Student: The target is DNA-directed RNA polymerase subunit Rpo11 from Candidatus Micrarchaeota: MEVKVLAKEKNVLELELEGGDRSLAQVIAERLNQEKDVDFAAYKVDHPLVSDPRLYVRTKKGDPVKLVLDTLKEIKKEVADFRKQFVEISK

The starting nanobody, numbered sequentially rather than by an antibody scheme, is: QVQLVESGGGLVQAGGSLRLSCTASGRTSDIVTMAWFRQAPGKEREFLATVGWISGKTYYMDSVKGRFTISRDKGKNTVYLQMDSLKPEDTAVYYCTADDMRLRGELYWGQGTQVTVSS

The two are predicted to dock like this:
Amino acid sequence: MEVKVLAKEKNVLELELEGGDRSLAQVIAERLNQEKDVDFAAYKVDHPLVSDPRLYVRTKKGDPVKLVLDTLKEIKKEVADFRKQFVEISK
Amino acid sequence: QVQLVESGGGLVQAGGSLRLSCTASGRTSDIVTMAWFRQAPGKEREFLATVGWISGKTYYMDSVKGRFTISRDKGKNTVYLQMDSLKPEDTAVYYCTADDMRLRGELYWGQGTQVTVSS
Repeated sequence: MEVKVLAKEKNVLELELEGGDRSLAQVIAERLNQEKDVDFAAYKVDHPLVSDPRLYVRTKKGDPVKLVLDTLKEIKKEVADFRKQFVEISK
Repeated sequence: QVQLVESGGGLVQAGGSLRLSCTASGRTSDIVTMAWFRQAPGKEREFLATVGWISGKTYYMDSVKGRFTISRDKGKNTVYLQMDSLKPEDTAVYYCTADDMRLRGELYWGQGTQVTVSS
């Protein structure tokens, strides 16, 4: 999977997730929409045969890149916590 | 709401060219993509091409790649479809669409413009 920045403006970020799983883009967008400084976040696929998922983020304030990074850090922590608990169960 | 108005359709001979235009008005600040579809008599609507409104990045279906070119002018809130090497099989009503950040599975649609390609 490759992440490409298609556009970056003060309060708007457009990413393309080349070869990416649509579920990941959707989870990121859903988490971003829970943030108070996010106006709206959405994933879009114009046509499944010709385009990769795109993630749009518009902020009310603050850097959309930072908000995406913070969200990814939270998801990473949750996955790590789940894995740790699952390892304990498997013992 | 977003309103879309297509123009530039008409009658053209096979091998000819047409340029379609579609102007968006109303609440356009949330638009993220614009695209072209067509519908020939008795057939289902067919996606043709899309352009990212912010980035300008384009994608095409293989059926029109190399013959059709989508472009946009953000200053005029307008998307274009340049159609070259037209064939009788391209005869259809051509529709402009817009997707915005907040829509879920729906699109804004124009009323369409007729393109007729004679042999």

Where do they meet?

Tutor: On the target's strands, around Glu16, Asp39, Phe40, Lys44, Arg54, Tyr56 and Arg58, and its loop from Asp46 to Asp52. All structures and binding outcomes here are predicted, not measured. Each mutant is compared with the parent, the best design so far.

Student: In the nanobody, Ser29 in CDR1 grazes the target's Arg58, and Met101 in CDR3 lies against its Phe40, Tyr56, Val57 and Arg58. Are Ser29→Tyr and Met101→Leu likely to strengthen binding?

Tutor: Yes, likely, so this becomes the parent. Tyr29 rests on Arg58 and adds a backbone hydrogen bond, while Leu101 keeps all but Val57. The added contact may help, but the swaps share the credit.

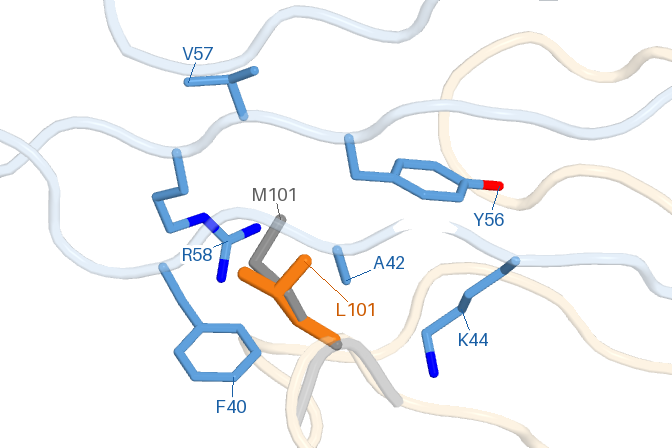
Met101→Leu near the target's Phe40, Tyr56 and Arg58, with the old side chain gray, the new orange and target residues blue. Dashes in these pictures mark polar contacts in a single prediction; the discussion ignores those that don't recur across predictions.

Student: Tyr59 in CDR2 hydrogen-bonds to the target's Glu16 and touches its Val50 and Ser51. Does Tyr59→Glu improve on the parent?

Tutor: Yes, predicted binding improves, and the swap stays. Glu59 keeps the loop contacts, hydrogen-bonds to Ser51 and forms a salt bridge with the target's Arg54. That apparently outweighs sitting near the negative Glu16.

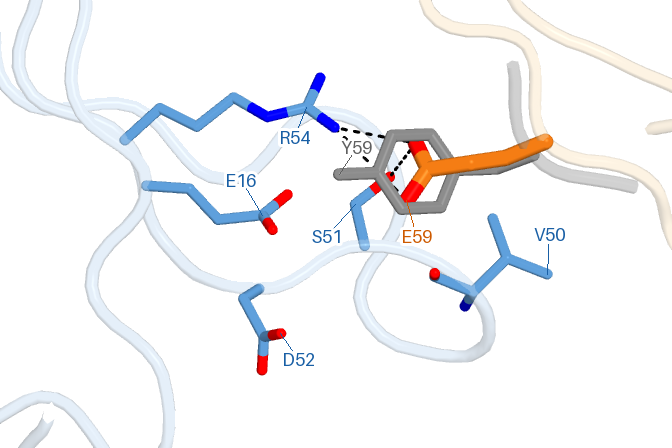
Tyr59→Glu beside the target's Glu16, Ser51 and Arg54.

Student: Ile31 in CDR1 only brushes the target's Arg58. Which way does affinity move with Ile31→Gln plus Glu59→Tyr, reversing the last swap?

Tutor: Sharply downward, in the prediction. Gln31 finds no steady partner. Tyr59 regains the Glu16 hydrogen bond but gives up the salt bridge, a plausible cost, though Gln31 may contribute.

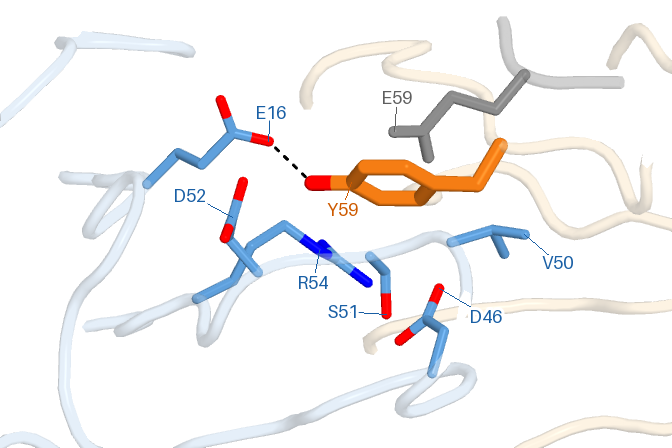
Glu59→Tyr among the target's Glu16, Ser51 and Arg54.

Student: Leu103 in CDR3 makes a backbone hydrogen bond to the target's Lys44. Is Leu103→Arg likely to strengthen binding?

Tutor: No, it is probably neutral, and the parent stands. Arg103 makes the same bond, which presumably depends little on the side chain.

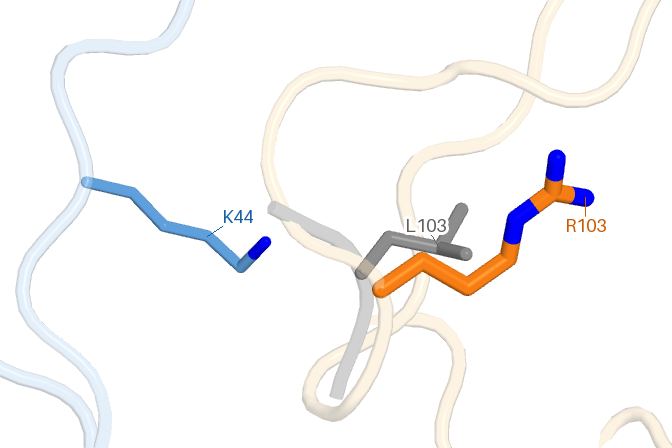
Leu103→Arg next to the target's Lys44.

Student: Ile54 in CDR2 touches the target's Ala7 and Val12. Does Ile54→Leu, together with Leu103→Arg, improve binding?

Tutor: No, predicted binding is on a par, so neither is kept. Leu54 leans on the target's Glu14 instead, seemingly an even trade, and Arg103 again holds the backbone bond.

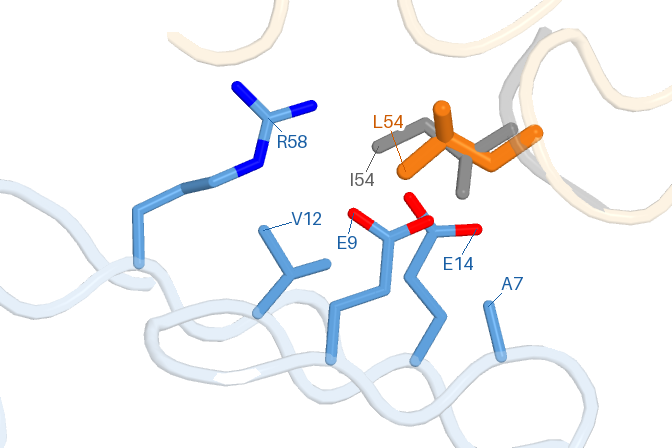
Ile54→Leu near the target's Ala7, Val12 and Glu14.

Student: Thr33 in CDR1 sits against the target's Asp46, while Thr58 in CDR2 has no steady contact. Where does affinity go with Thr33→Ser, Thr58→Lys and Ile54→Leu?

Tutor: Upward, as modelled, and all three enter the parent. Ser33 and the nanobody's unchanged Thr50 now both hydrogen-bond to Asp46. Leu54 hardly reaches the target and Lys58 has no steady partner. Two hydroxyls on one carboxylate could explain the gain, though no mutant isolates Ser33.

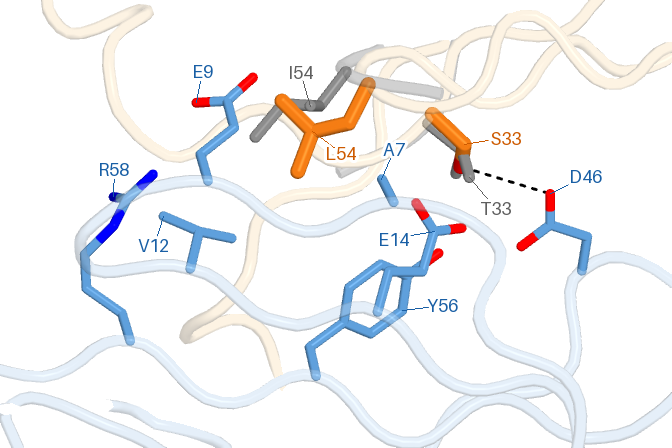
Ile54→Leu and Thr33→Ser, with the target's Ala7, Val12 and Asp46.

Student: Tyr29 rests on the target's Arg58, Ser55 in CDR2 touches its Leu6, and Asp99 in CDR3 pairs with its Lys44. Are Tyr29→Leu, Ser55→Gly and Asp99→Leu likely to strengthen binding?

Tutor: No, they probably weaken it greatly. No reliable arrangement of the complex emerges, so there are no contacts to read. Removing the charge that meets Lys44 is one suspect.

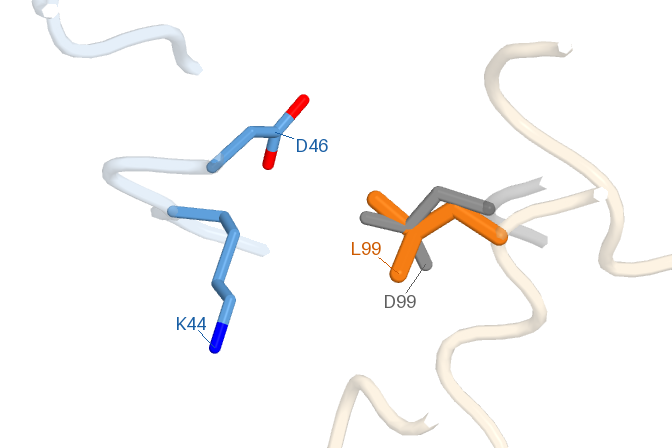
Asp99→Leu by the target's Lys44 and Asp46.

Student: Val32 in CDR1 touches the target's Lys44 and Tyr56, Thr50 in CDR2 bonds to its Asp46, and Leu101 covers its Phe40 and Tyr56. Do Val32→Asp, Thr50→Val and Leu101→Phe improve binding?

Tutor: No, predicted binding declines, and the nanobody shifts position. Asp32 pairs with the target's Arg54 but sits near its Glu14, Val50 moves to its Leu49, and Phe101 leaves Phe40. The new salt bridge apparently cannot repay the lost contacts.

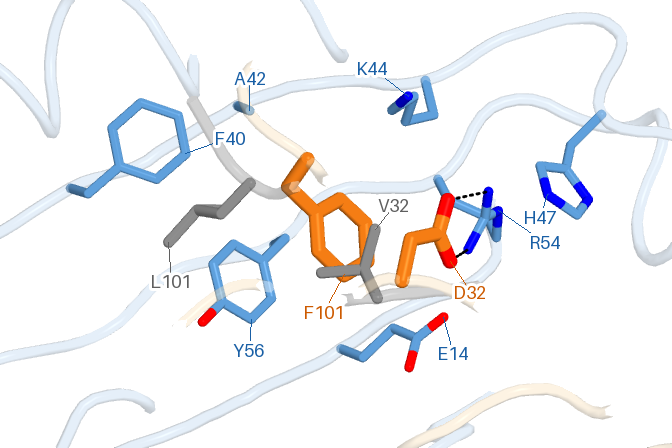
Leu101→Phe and Val32→Asp amid the target's Glu14, Phe40, Arg54 and Tyr56.

Student: Lys57 in CDR2 touches the target's Leu6 and pairs with its Glu16, as Asp99 does with its Lys44. Which way does affinity move with Lys57→Ala and Asp99→Gln?

Tutor: Steeply downward, by prediction, with no trustworthy placement of the nanobody. Two salt bridges become impossible at once, and either loss could be responsible.

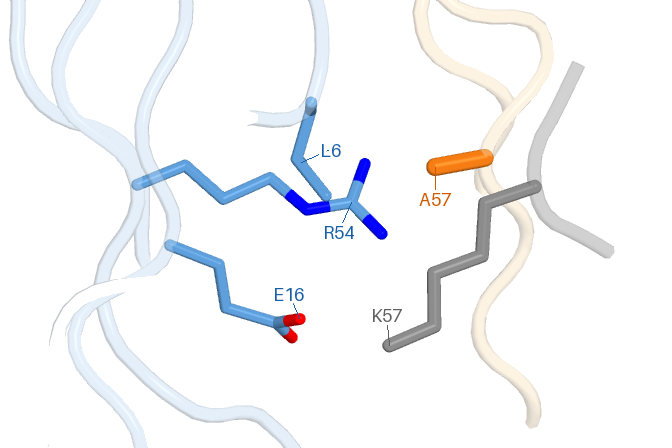
Lys57→Ala near the target's Leu6, Glu16 and Arg54.

Student: Asp30 in CDR1 pairs with the target's Arg58, Glu59 with its Arg54, and Val32 touches its Lys44 and Tyr56. Are Asp30→Gln, Val32→Trp and Glu59→Gln likely to strengthen binding?

Tutor: No, they probably weaken it a great deal. Trp32 adds contacts with the target's Arg54 and Asp46, but the nanobody's Thr50 loses Asp46. Gln30 has no steady partner, and Gln59 holds only the loop. Losing both arginine pairings may be costly, as may the bulky ring.

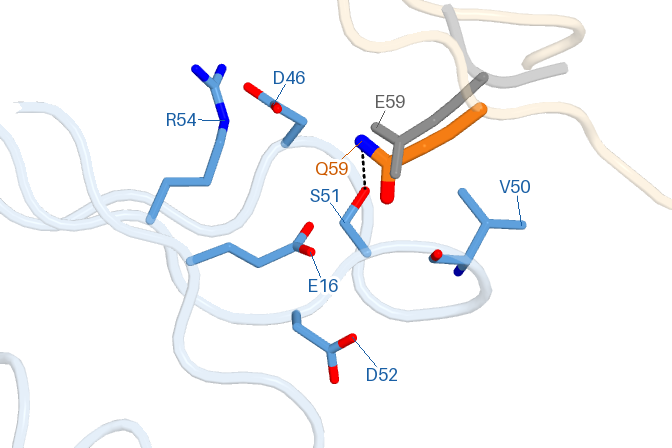
Glu59→Gln beside the target's Val50, Ser51 and Arg54.

Student: At those same two arginine-facing acids, do Asp30→Tyr and Glu59→Met improve binding?

Tutor: No, computed binding declines. Tyr30 lies on the target's Arg58 and hydrogen-bonds to its Asp39, while Met59 touches its Val50 and Ser51. These neutral contacts seem a poor exchange for two salt bridges.

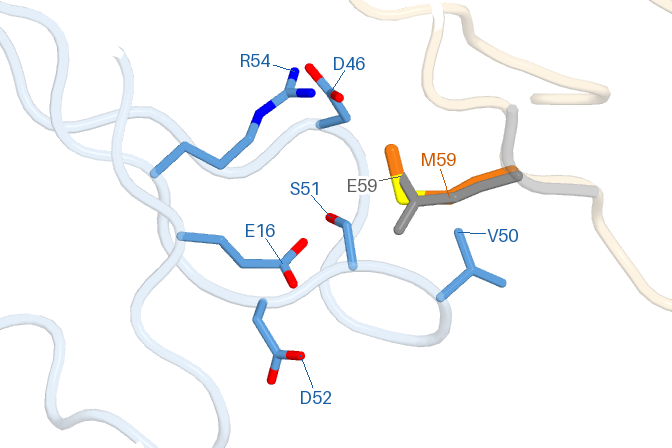
Glu59→Met with the target's Val50, Ser51 and Arg54.

Student: Thr50 offers its hydroxyl to the target's Asp46. Where does affinity go with Thr50→Ile alone?

Tutor: Downward, in the model. Ile50 still touches Asp46 but cannot hydrogen-bond to it, and the nanobody's Glu59 loses its bond to the target's Ser51. This single swap suggests the hydroxyl matters.

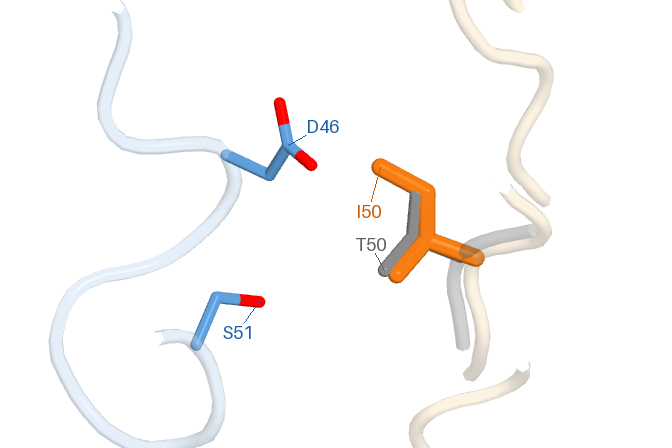
Thr50→Ile by the target's Asp46 and Ser51.

Student: Ser33 and Thr50 share the target's Asp46, and Lys57 pairs with its Glu16. Are Ser33→Asn, Thr50→Gln and Lys57→Asn likely to strengthen binding?

Tutor: No, they probably weaken it. All three amides merely skim the target, losing both hydrogen bonds and the salt bridge. Polarity alone seems insufficient without the matching length or charge.

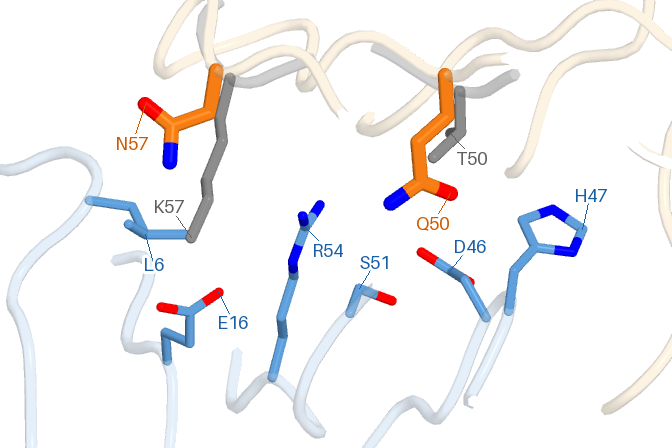
Thr50→Gln and Lys57→Asn near the target's Leu6, Glu16 and Asp46.

Student: Val32 touches the target's Lys44 and Tyr56. In CDR3, Asp100 makes a backbone bond to that Lys44, and Arg102 pairs with the target's Asp39 and lies on its Phe40. Do Val32→Leu, Asp100→Ile and Arg102→Tyr improve binding?

Tutor: No, predicted binding falls sharply. The complex is too uncertain for contacts to explain why, although tyrosine cannot replace Arg102's charge.

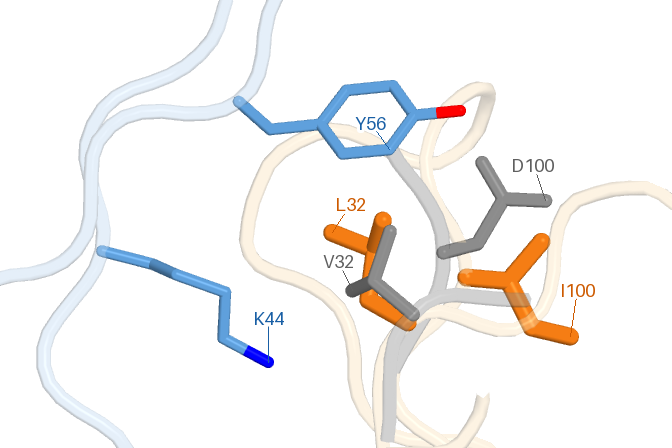
Val32→Leu and Asp100→Ile beside the target's Lys44 and Tyr56.

Student: Tyr29, Thr50 and Glu59 meet the target's Arg58, Asp46 and Arg54, respectively. Which way does affinity move with Tyr29→Gln, Thr50→Tyr and Glu59→Gln?

Tutor: Far downward, as computed. Gln29 makes just a backbone bond to Arg58, Tyr50 hydrogen-bonds to Asp46 and Arg54, and Gln59 holds only the target's Val50. The salt bridge is gone again, and a hydroxyl on a large ring may not substitute for threonine's.

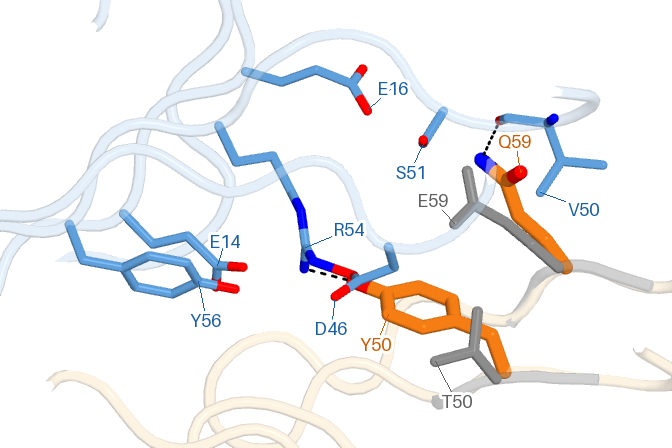
Glu59→Gln and Thr50→Tyr among the target's Asp46, Val50 and Arg54.

Student: Arg102 meets both Asp39 and Phe40 of the target. Is Arg102→Trp alone likely to strengthen binding?

Tutor: No, it probably weakens it severely. Trp102 still lies on Phe40, but the salt bridge to Asp39 disappears, which points to the positive charge as important.

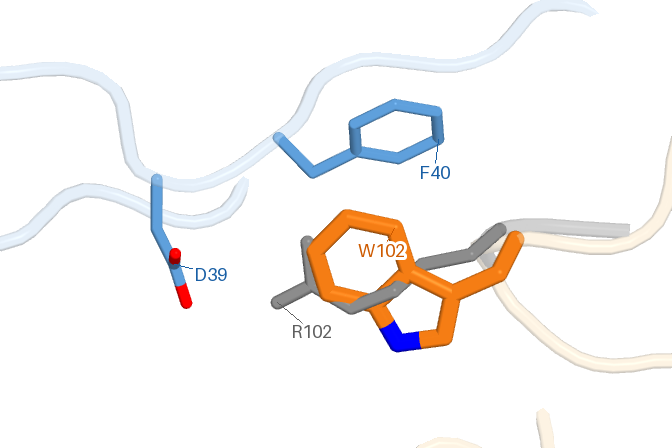
Arg102→Trp next to the target's Asp39 and Phe40.

Student: Ser33 bonds to the target's Asp46, while Asp99 and Arg102 pair with its Lys44 and Asp39. Do Ser33→Val, Asp99→Glu and Arg102→Lys improve binding?

Tutor: No, predicted binding declines. Both salt bridges survive, but Val33 only touches Asp46, and the nanobody's Thr50 lets go of it too. Those lost hydrogen bonds are a plausible cause, though the reshaped charged residues may contribute.

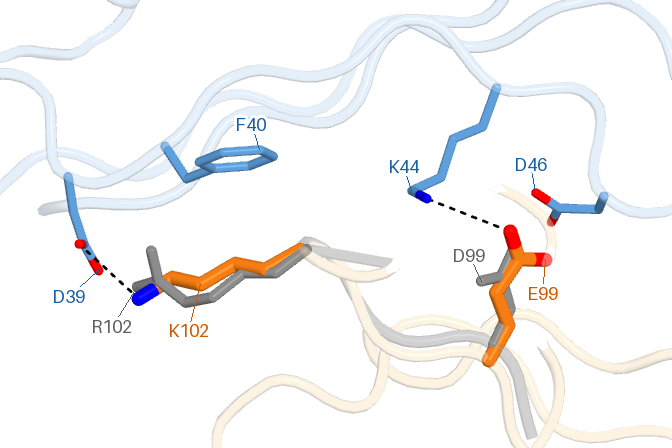
Asp99→Glu and Arg102→Lys with the target's Asp39, Phe40 and Lys44.

Student: Which design comes out best overall?

Tutor: The parent carrying Ser29→Tyr, Thr33→Ser, Ile54→Leu, Thr58→Lys, Tyr59→Glu and Met101→Leu. It is predicted to bind far better than the start, with moderate confidence in the interface: QVQLVESGGGLVQAGGSLRLSCTASGRTYDIVSMAWFRQAPGKEREFLATVGWLSGKKEYMDSVKGRFTISRDKGKNTVYLQMDSLKPEDTAVYYCTADDLRLRGELYWGQGTQVTVSS

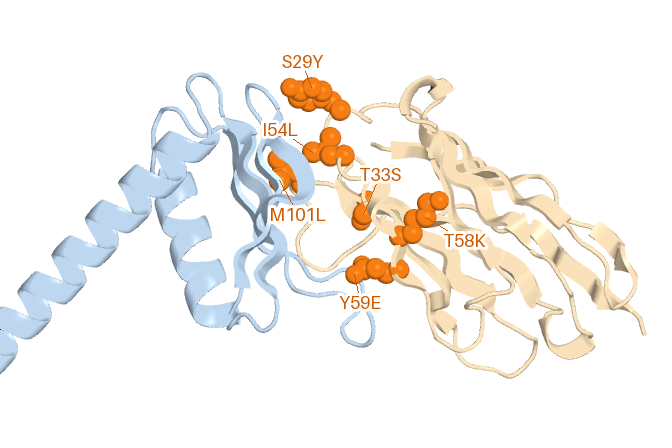
The final complex, with the target pale blue, the nanobody pale orange and side chains differing from the start as orange spheres.

Student: So what does this target want from a binder?

Tutor: The predictions favor matched charges. Single swaps support the nanobody's Glu59 facing the target's Arg54, and Arg102 facing its Asp39. Combined swaps also suggest keeping acids at 30 and 99 for the target's Arg58 and Lys44, and Lys57 for its Glu16.

They also favor small hydroxyl side chains at nanobody positions 33 and 50 for the target's Asp46, with firmer evidence at 50. Tyr29, Val32 and Leu101 supply packing against the target's Arg58, Tyr56 and Phe40, though their separate worth is untested. Position 103 accepts leucine or arginine, as does 54 isoleucine or leucine. Avoid trading the salt bridges for neutral or bulky residues, and avoid greasy or oversized replacements for the hydroxyls around Asp46.